Researcher: The target is inosine triphosphate pyrophosphatase from Encephalitozoon cuniculi. The site spans a helix, a pair of strands and nearby loops, and the binder is a nanobody.

Target sequence: MGRIYFATTNLKKLKEIRSLFEADIVHMNIPMVEIQASLERIVDHKLNQVVPCIGEGDAVIVDDTAVAFEGLYGFPGVYIKDFLRIGSRKISEIVGKIGNSNATAFCCLGIAHYRDGRVVKKVFFGELEGSIVESKEDGLEGFDYIFLPSGSSMCLGDMPVDEKNRISHRRIASKKLADYMASVGIIKAHGS

Starting nanobody: EVQLLESGGGEVQPGGSLRLSCAASGFTVSDYPMSWYRQAPGKQREWVSTILPDGITIYAESVKGRFTISRDNAKNTLYLQMSSLRAEDTAVYYCAKDDVSSGIVDGIVKRYWGQGTLVTVKP

Predicted complex (target, then binder):
């Protein structure tokens, strides 16, 4: 089998992706344009930018995330990074004034790979329901520190890595992607 | 109908230069990822360079610094400027379009190929 690439310029994201797969993930350090579209279309558009860079037997993975606040009718969606720039305390204040803290986190993982002389694309979603809460400490940055998954006692960012990796929206998407890769021979099937 | 017509190949001495052209019809070159590939005798076709719709250019390590991909949107033409040519650059060069606007998120990328143009770098 060829190489499995993860295309990103974000080294934190690369580390997270490597921790979710047992296969050796090769870094493809390529900037990608992100269009204004649905999460699925953004991921597909990213895939199309990196498809030319892979050869026969190779695969490339890309990702993106979105968060839907129920009280904001699905906002910020894919603009969660921009929304977080106002600060977690301000976001908690907004959610509190609205009176609805329910939110859903989404991850979309896309893969492109050669199969029988053609490039095949697939996408896989993971979603995780929860609530927007005030972060444990001032200065903690990122969505993980204000998202309390349903049934959990702590935000994603406060969890031990093992616990987070069992339940996160990225873990849910990664399991589906791993199953697909095993089914088409990109990685070895577990228990064989 | 998508058509890709490569030209500009020929024989050249080591260290020389060539400019390859790919005249396109049936689509707008600036709307799609456009690429050059090459195939040396007895080898698999390999990726050389890509230009993205937004103008970002990407190169295989073996050609970085020596080759430049570009396009002329008014002429609907893709180019590959090759310089400092070496014997290992000898190959048939192909222009390619990836049809990403037919874009079903799950599916197969349809790739359209030109007929190729031969580049020979004398030993």

How do they meet?

Modeller: The nanobody's CDR2 and framework cover target Q49, P52 and C53, while CDR3 runs along the target strand from V119 to V123. Numbering is sequential along each chain, with no antibody scheme. All structures and binding effects here are predictions, and experiments might disagree.

Researcher: The first step is V105D+D106N, in CDR3. What happens?

Modeller: Binder V105 rests against target E40, D44 and V123, while D106 contacts K122 and hydrogen-bonds to the V123 backbone. The predicted loss is large, and no reliable pose emerges. Aspartate beside two target acids may be repelled, though the mutations aren't separated.

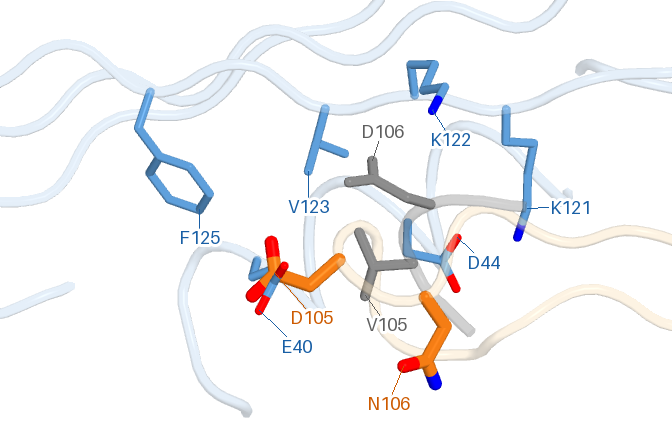
V105D+D106N laid onto the parent's pose near target E40, D44, K122 and V123, with old side chains gray, new ones orange and target residues blue. These views use one predicted model apiece and draw its polar contacts as dashes; the text follows the consensus of the predictions, so the two can differ.

Researcher: What about D54F+D98V?

Modeller: Binder D54 grazes target V33, and D98 grazes V51 and P52. Predicted affinity decreases. The variant's placement is uncertain, and such faint contacts don't explain the loss.

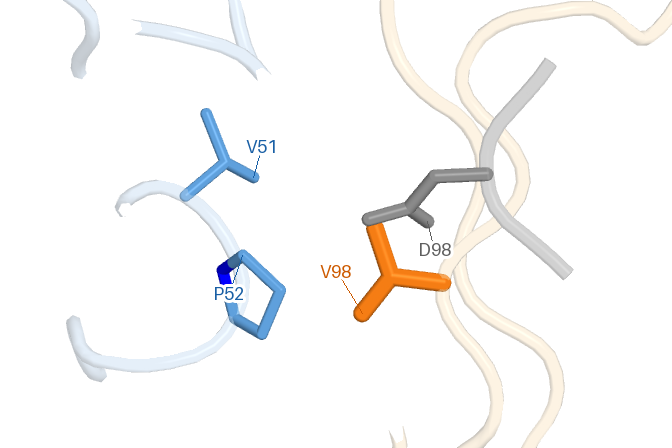
D98V beside target V51 and P52.

Researcher: And I56V+G103R?

Modeller: Binder I56 lightly touches target P31 and V33, and G103 just reaches D44. The predicted effect is negative. With no dependable pose, I can't tell whether the smaller valine or the bulky arginine is responsible.

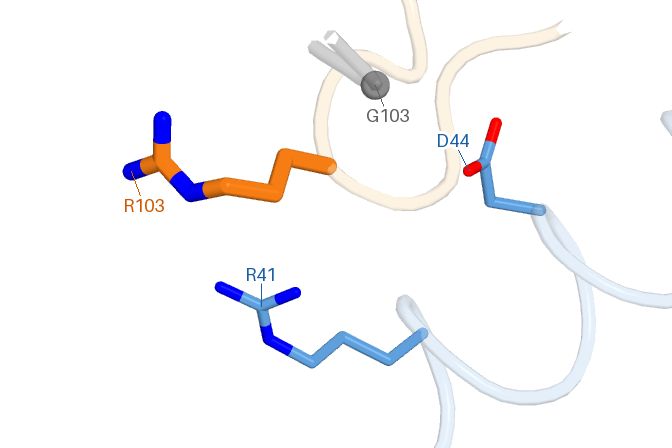
G103R near target R41 and D44.

Researcher: How does D98Y+D106F fare?

Modeller: Binder D98 lies at the edge of target V51 and P52, and D106 meets K122 and the V123 backbone. This variant is far less likely to bind, by the model. It has no clear placement; two aromatic rings may be hard to accommodate there.

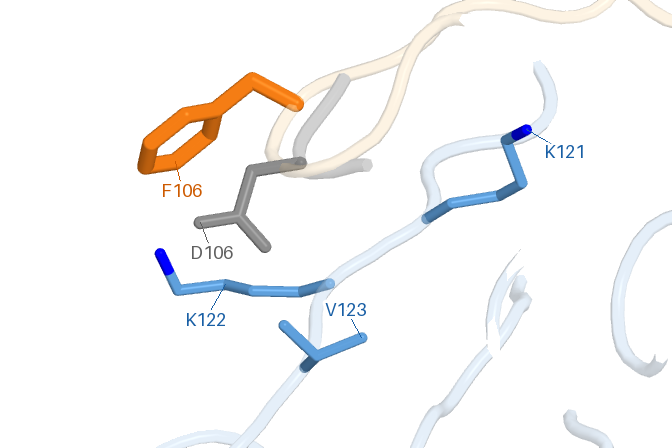
D106F beside target K121, K122 and V123.

Researcher: What does D98L do alone?

Modeller: It replaces that same aspartate skimming target V51 and P52, and gives a predicted loss. The pose is unresolved, but since D98 touches so little, I suspect it helps shape CDR3 in a way leucine cannot.

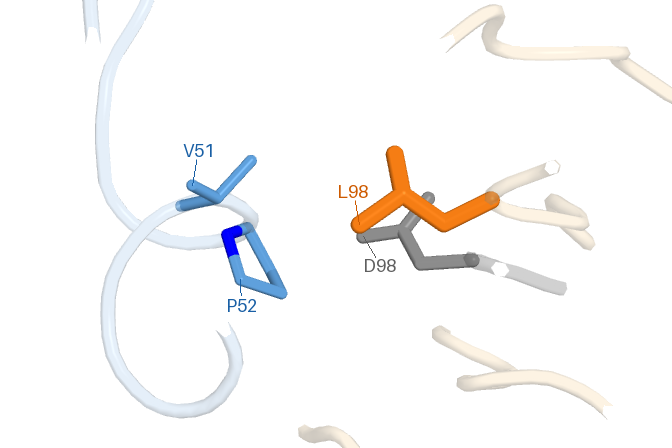
D98L next to target V51 and P52.

Researcher: What comes of D54I+I108W?

Modeller: Binder D54 brushes target V33, and I108 leans on R118. The pair is predicted to destabilize the complex, so the start remains the parent sequence. Tryptophan might fit poorly, but there is no trustworthy pose, and losing D54 could matter too.

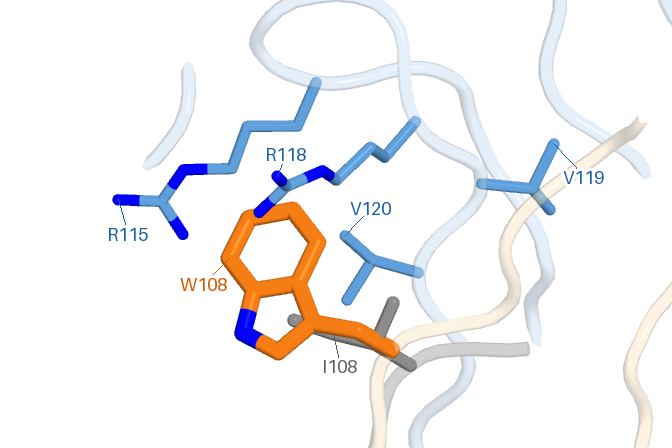
I108W near target R115, R118, V119 and V120.

Researcher: And I58M+I104V?

Modeller: Binder I58, in CDR2, sits against target I30 and C53, while I104, in CDR3, grazes D44 and K121. Predicted affinity increases, and this becomes the parent sequence. M58 keeps the I30 contact, and V104 makes a backbone hydrogen bond to K121. The smaller residue may let CDR3 settle closer, though either mutation could supply the gain.

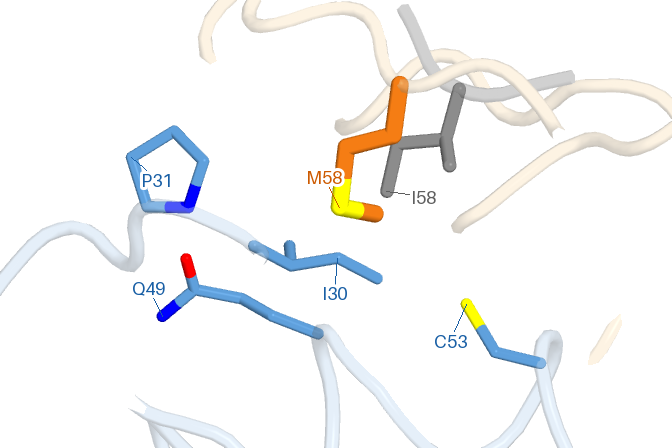
I58M among target I30, P31, Q49 and C53.

Researcher: What does G103D+D106P do to that parent?

Modeller: Binder G103 skims target R41 and D44, and D106 now forms a salt bridge with K122. The predicted effect is positive, and both mutations are carried forward. D103 stays marginal, while P106 rests on K122 without the bridge. Elsewhere, binder P33 gains target P52 as W47 loses it, I108 reaches V120, and R111 hydrogen-bonds to the I54 backbone. Proline may stiffen the loop in a suitable shape, but its contribution isn't isolated.

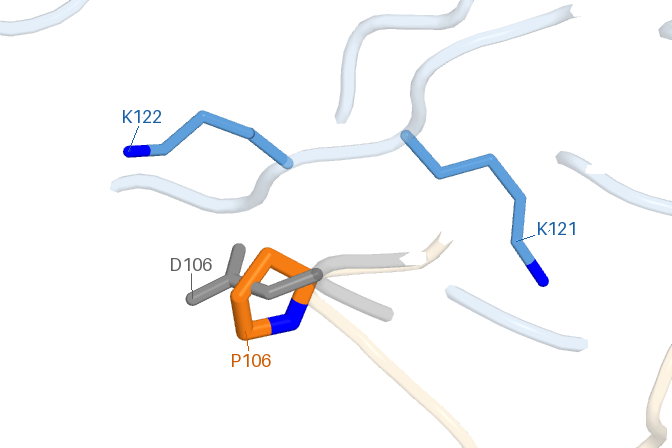
D106P beside target K121 and K122.

Researcher: How about G107M+I108W?

Modeller: Binder G107 hydrogen-bonds to target K121, backbone to backbone, and I108 contacts R118 and V120. Predicted affinity decreases sharply. No convincing pose remains, perhaps because the added bulk disrupts the pairing with the target strand.

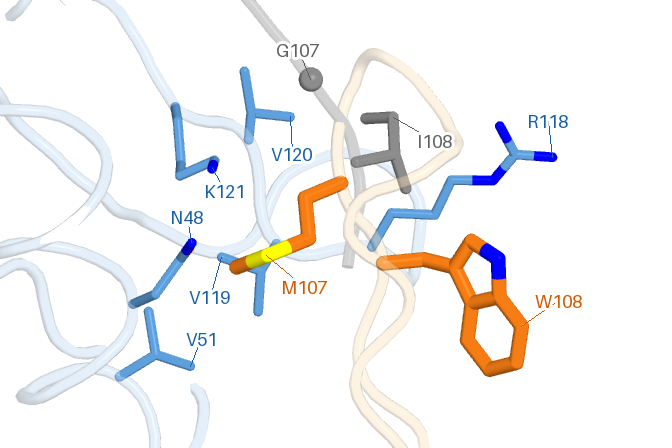
G107M+I108W near target N48, V51 and R118 through K121.

Researcher: And S101A+G107A?

Modeller: Binder S101 has no consistent target contact, and G107 has its bond to target K121. The result is a large predicted loss. A101 stays uninvolved and A107 keeps the bond, but binder I108 loses target V120, and binder K110 approaches the similarly charged target R118. Even a methyl group at 107 may strain the loop, although S101A could contribute.

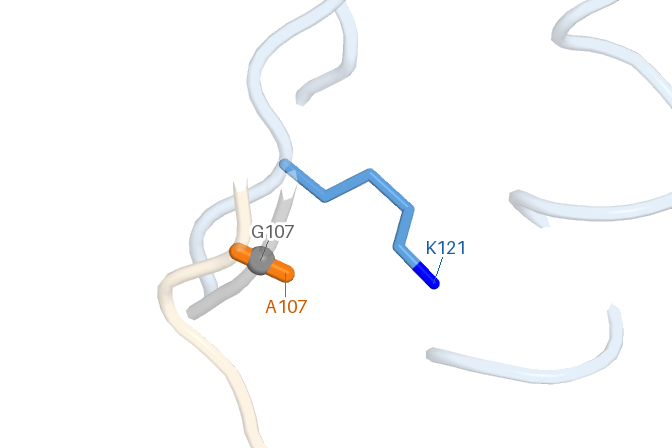
G107A beside target K121.

Researcher: Back in CDR2, what does M58Y do?

Modeller: In the parent sequence, M58 touches target I30 and C53. The mutation is predicted to stabilize the complex and is kept. Y58 lies against I30 and Q49, hydrogen-bonding to Q49 and the P31 backbone. A ring tipped with a hydroxyl seems to suit this partly greasy, partly polar patch.

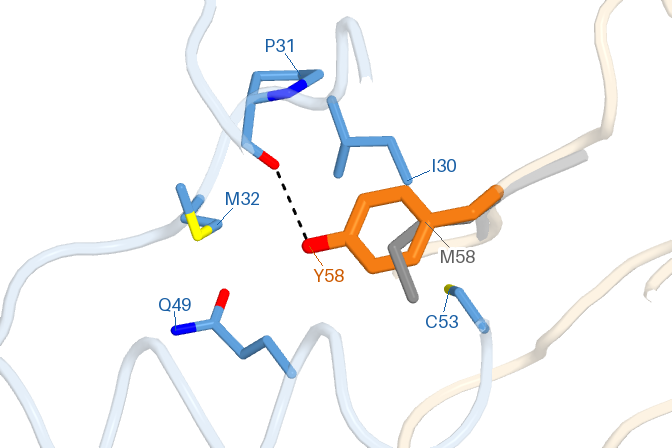
M58Y among target I30, P31, Q49 and C53.

Researcher: What happens with V105I+G107I?

Modeller: Binder V105 contacts target D44 and V123, and G107 pairs with K121. The predicted effect is strongly negative. I105 shifts onto K121, while I107 loses the backbone bond and only brushes V119. Binder P106, I108 and V109 also shed contacts. Every variant replacing G107 fares badly, suggesting that the pairing needs glycine, though none changes it alone.

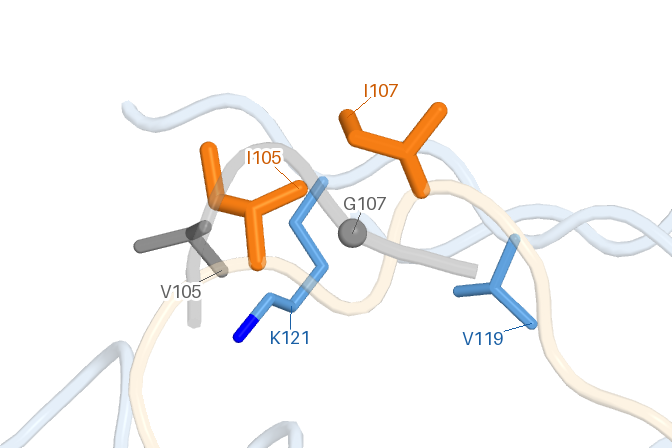
V105I+G107I near target V119 and K121, with the parent laid onto the new pose.

Researcher: And V105I+I108S?

Modeller: Binder V105 again starts on target D44 and V123, with I108 on R118 and V120. Predicted affinity is about unchanged, so the parent sequence stays. I105 adds K121 and K122, S108 keeps its neighbours and hydrogen-bonds to R118, and binder Y58 reaches target C53. The new bond may compensate for serine's smaller surface.

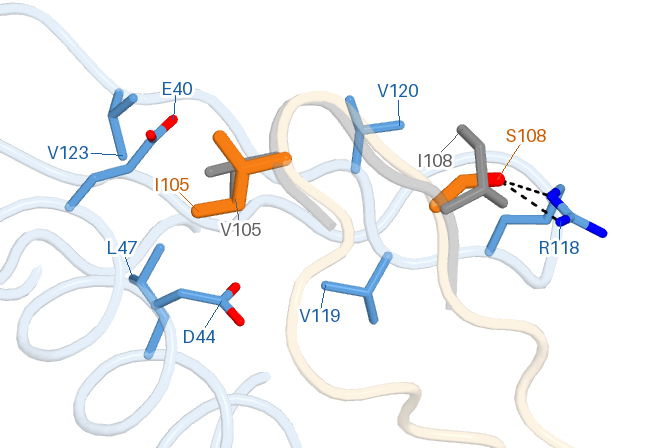
V105I+I108S near target D44, R118, V120 and V123.

Researcher: What about S35I+V109Y?

Modeller: Binder S35, in CDR1, grazes target P52. V109 pairs with the target V119 backbone and rests on V119 and K121. By the model, this variant is much less likely to bind. Yet Y109 retains those contacts, I35 presses on P52, and binder W113 settles against target Y114. The contacts don't explain this result.

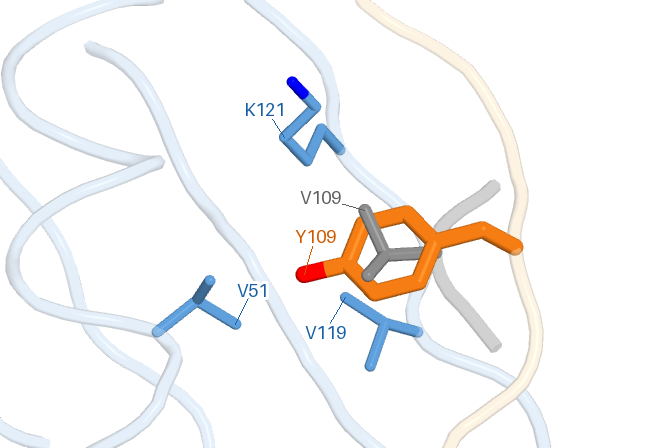
V109Y beside target V51, V119 and K121.

Researcher: How does D103T compare?

Modeller: In the current parent, D103 forms a salt bridge with target K121. The predicted effect is neutral, and aspartate stays. T103 only skims D44 and K121, and binder P106 loses target K122. The bridge apparently adds little, as is common when charges are exposed to water.

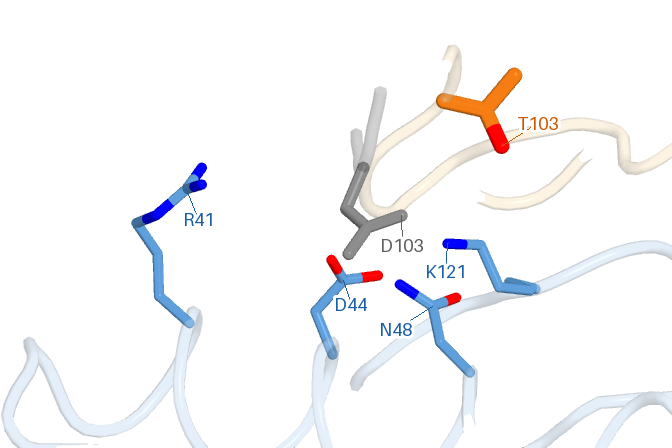
D103T near target R41, D44, N48 and K121.

Researcher: And D98R+P106G?

Modeller: Binder D98 now sits against target V51, and P106 against K122. The pair is predicted to destabilize the complex greatly, leaving no reliable pose. Glycine may loosen the loop, and the loss also fits the poor showing of every other variant replacing D98.

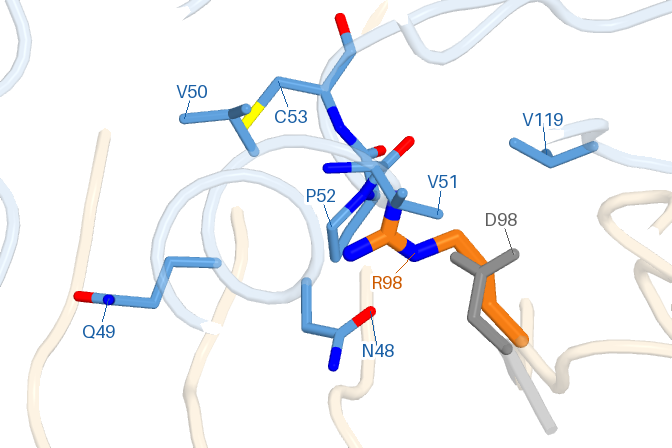
D98R laid onto the parent's pose near target N48, V51, P52 and V119.

Researcher: What does V105I do by itself?

Modeller: It enlarges the valine touching target D44 and V123. Predicted affinity holds about level, so valine stays. I105 additionally reaches E40, K121 and K122, apparently to no benefit. This points to G107I as the main problem in V105I+G107I.

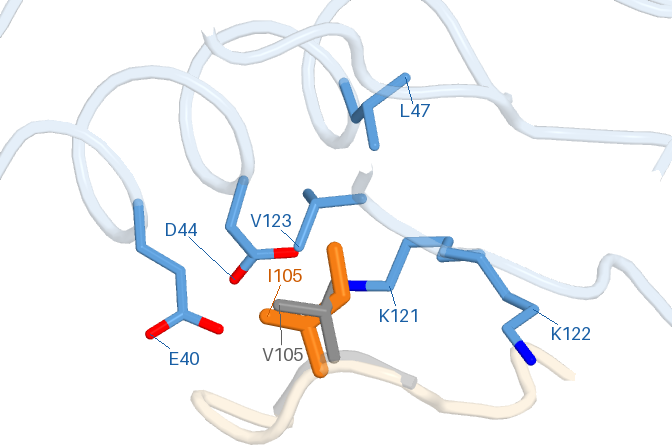
V105I among target E40, D44, K121, K122 and V123.

Researcher: What about Y58N+I108R?

Modeller: Binder Y58 contacts target I30 and hydrogen-bonds to P31 and Q49, while I108 lies on R118 and V120. This step brings a predicted loss. N58 keeps only I30, and R108 only V120. Asparagine is probably too short for tyrosine's bonds, and arginine may be repelled by R118; either could matter.

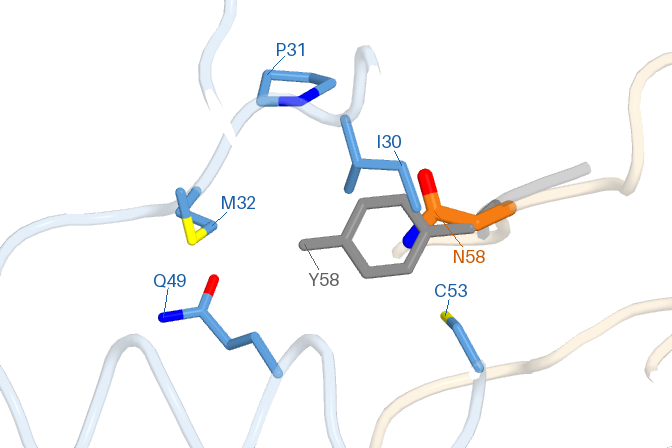
Y58N among target I30, P31, Q49 and C53.

Researcher: Which design comes out best overall?

Modeller: The parent sequence established by M58Y, which is I58Y+G103D+I104V+D106P relative to the start. Its predicted gain over the start is large, with moderate confidence in the modelled interface.

Final nanobody: EVQLLESGGGEVQPGGSLRLSCAASGFTVSDYPMSWYRQAPGKQREWVSTILPDGITYYAESVKGRFTISRDNAKNTLYLQMSSLRAEDTAVYYCAKDDVSSDVVPGIVKRYWGQGTLVTVKP

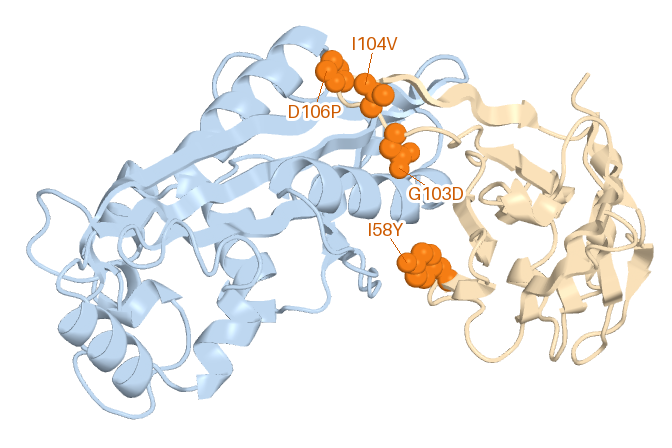
The whole final complex, with the target pale blue, the binder pale orange and side chains that differ from the start as orange spheres.

Researcher: So what does this target want from a binder?

Modeller: The predictions favor a CDR3 that pairs with the backbone of target K121 and V119, using glycine at binder 107 and valine at 109. Around them, they favor valine or isoleucine at 105, isoleucine at 108 with serine apparently tolerated, and aspartate at 98. Binder V104 and P106 each belong to a favorable pair of mutations, while 103 accepts aspartate or threonine. In CDR2, tyrosine at 58 gives the clearest single predicted gain, combining packing and hydrogen bonds at target I30, P31 and Q49. Binder P33, W47 and T50 cover target P52 and C53.

The predictions argue against replacing binder G107 or D98. On the weaker evidence of paired mutations, they also discourage aspartate at 105, asparagine, phenylalanine or glycine at 106, tryptophan or arginine at 108, tyrosine at 109 and asparagine at 58.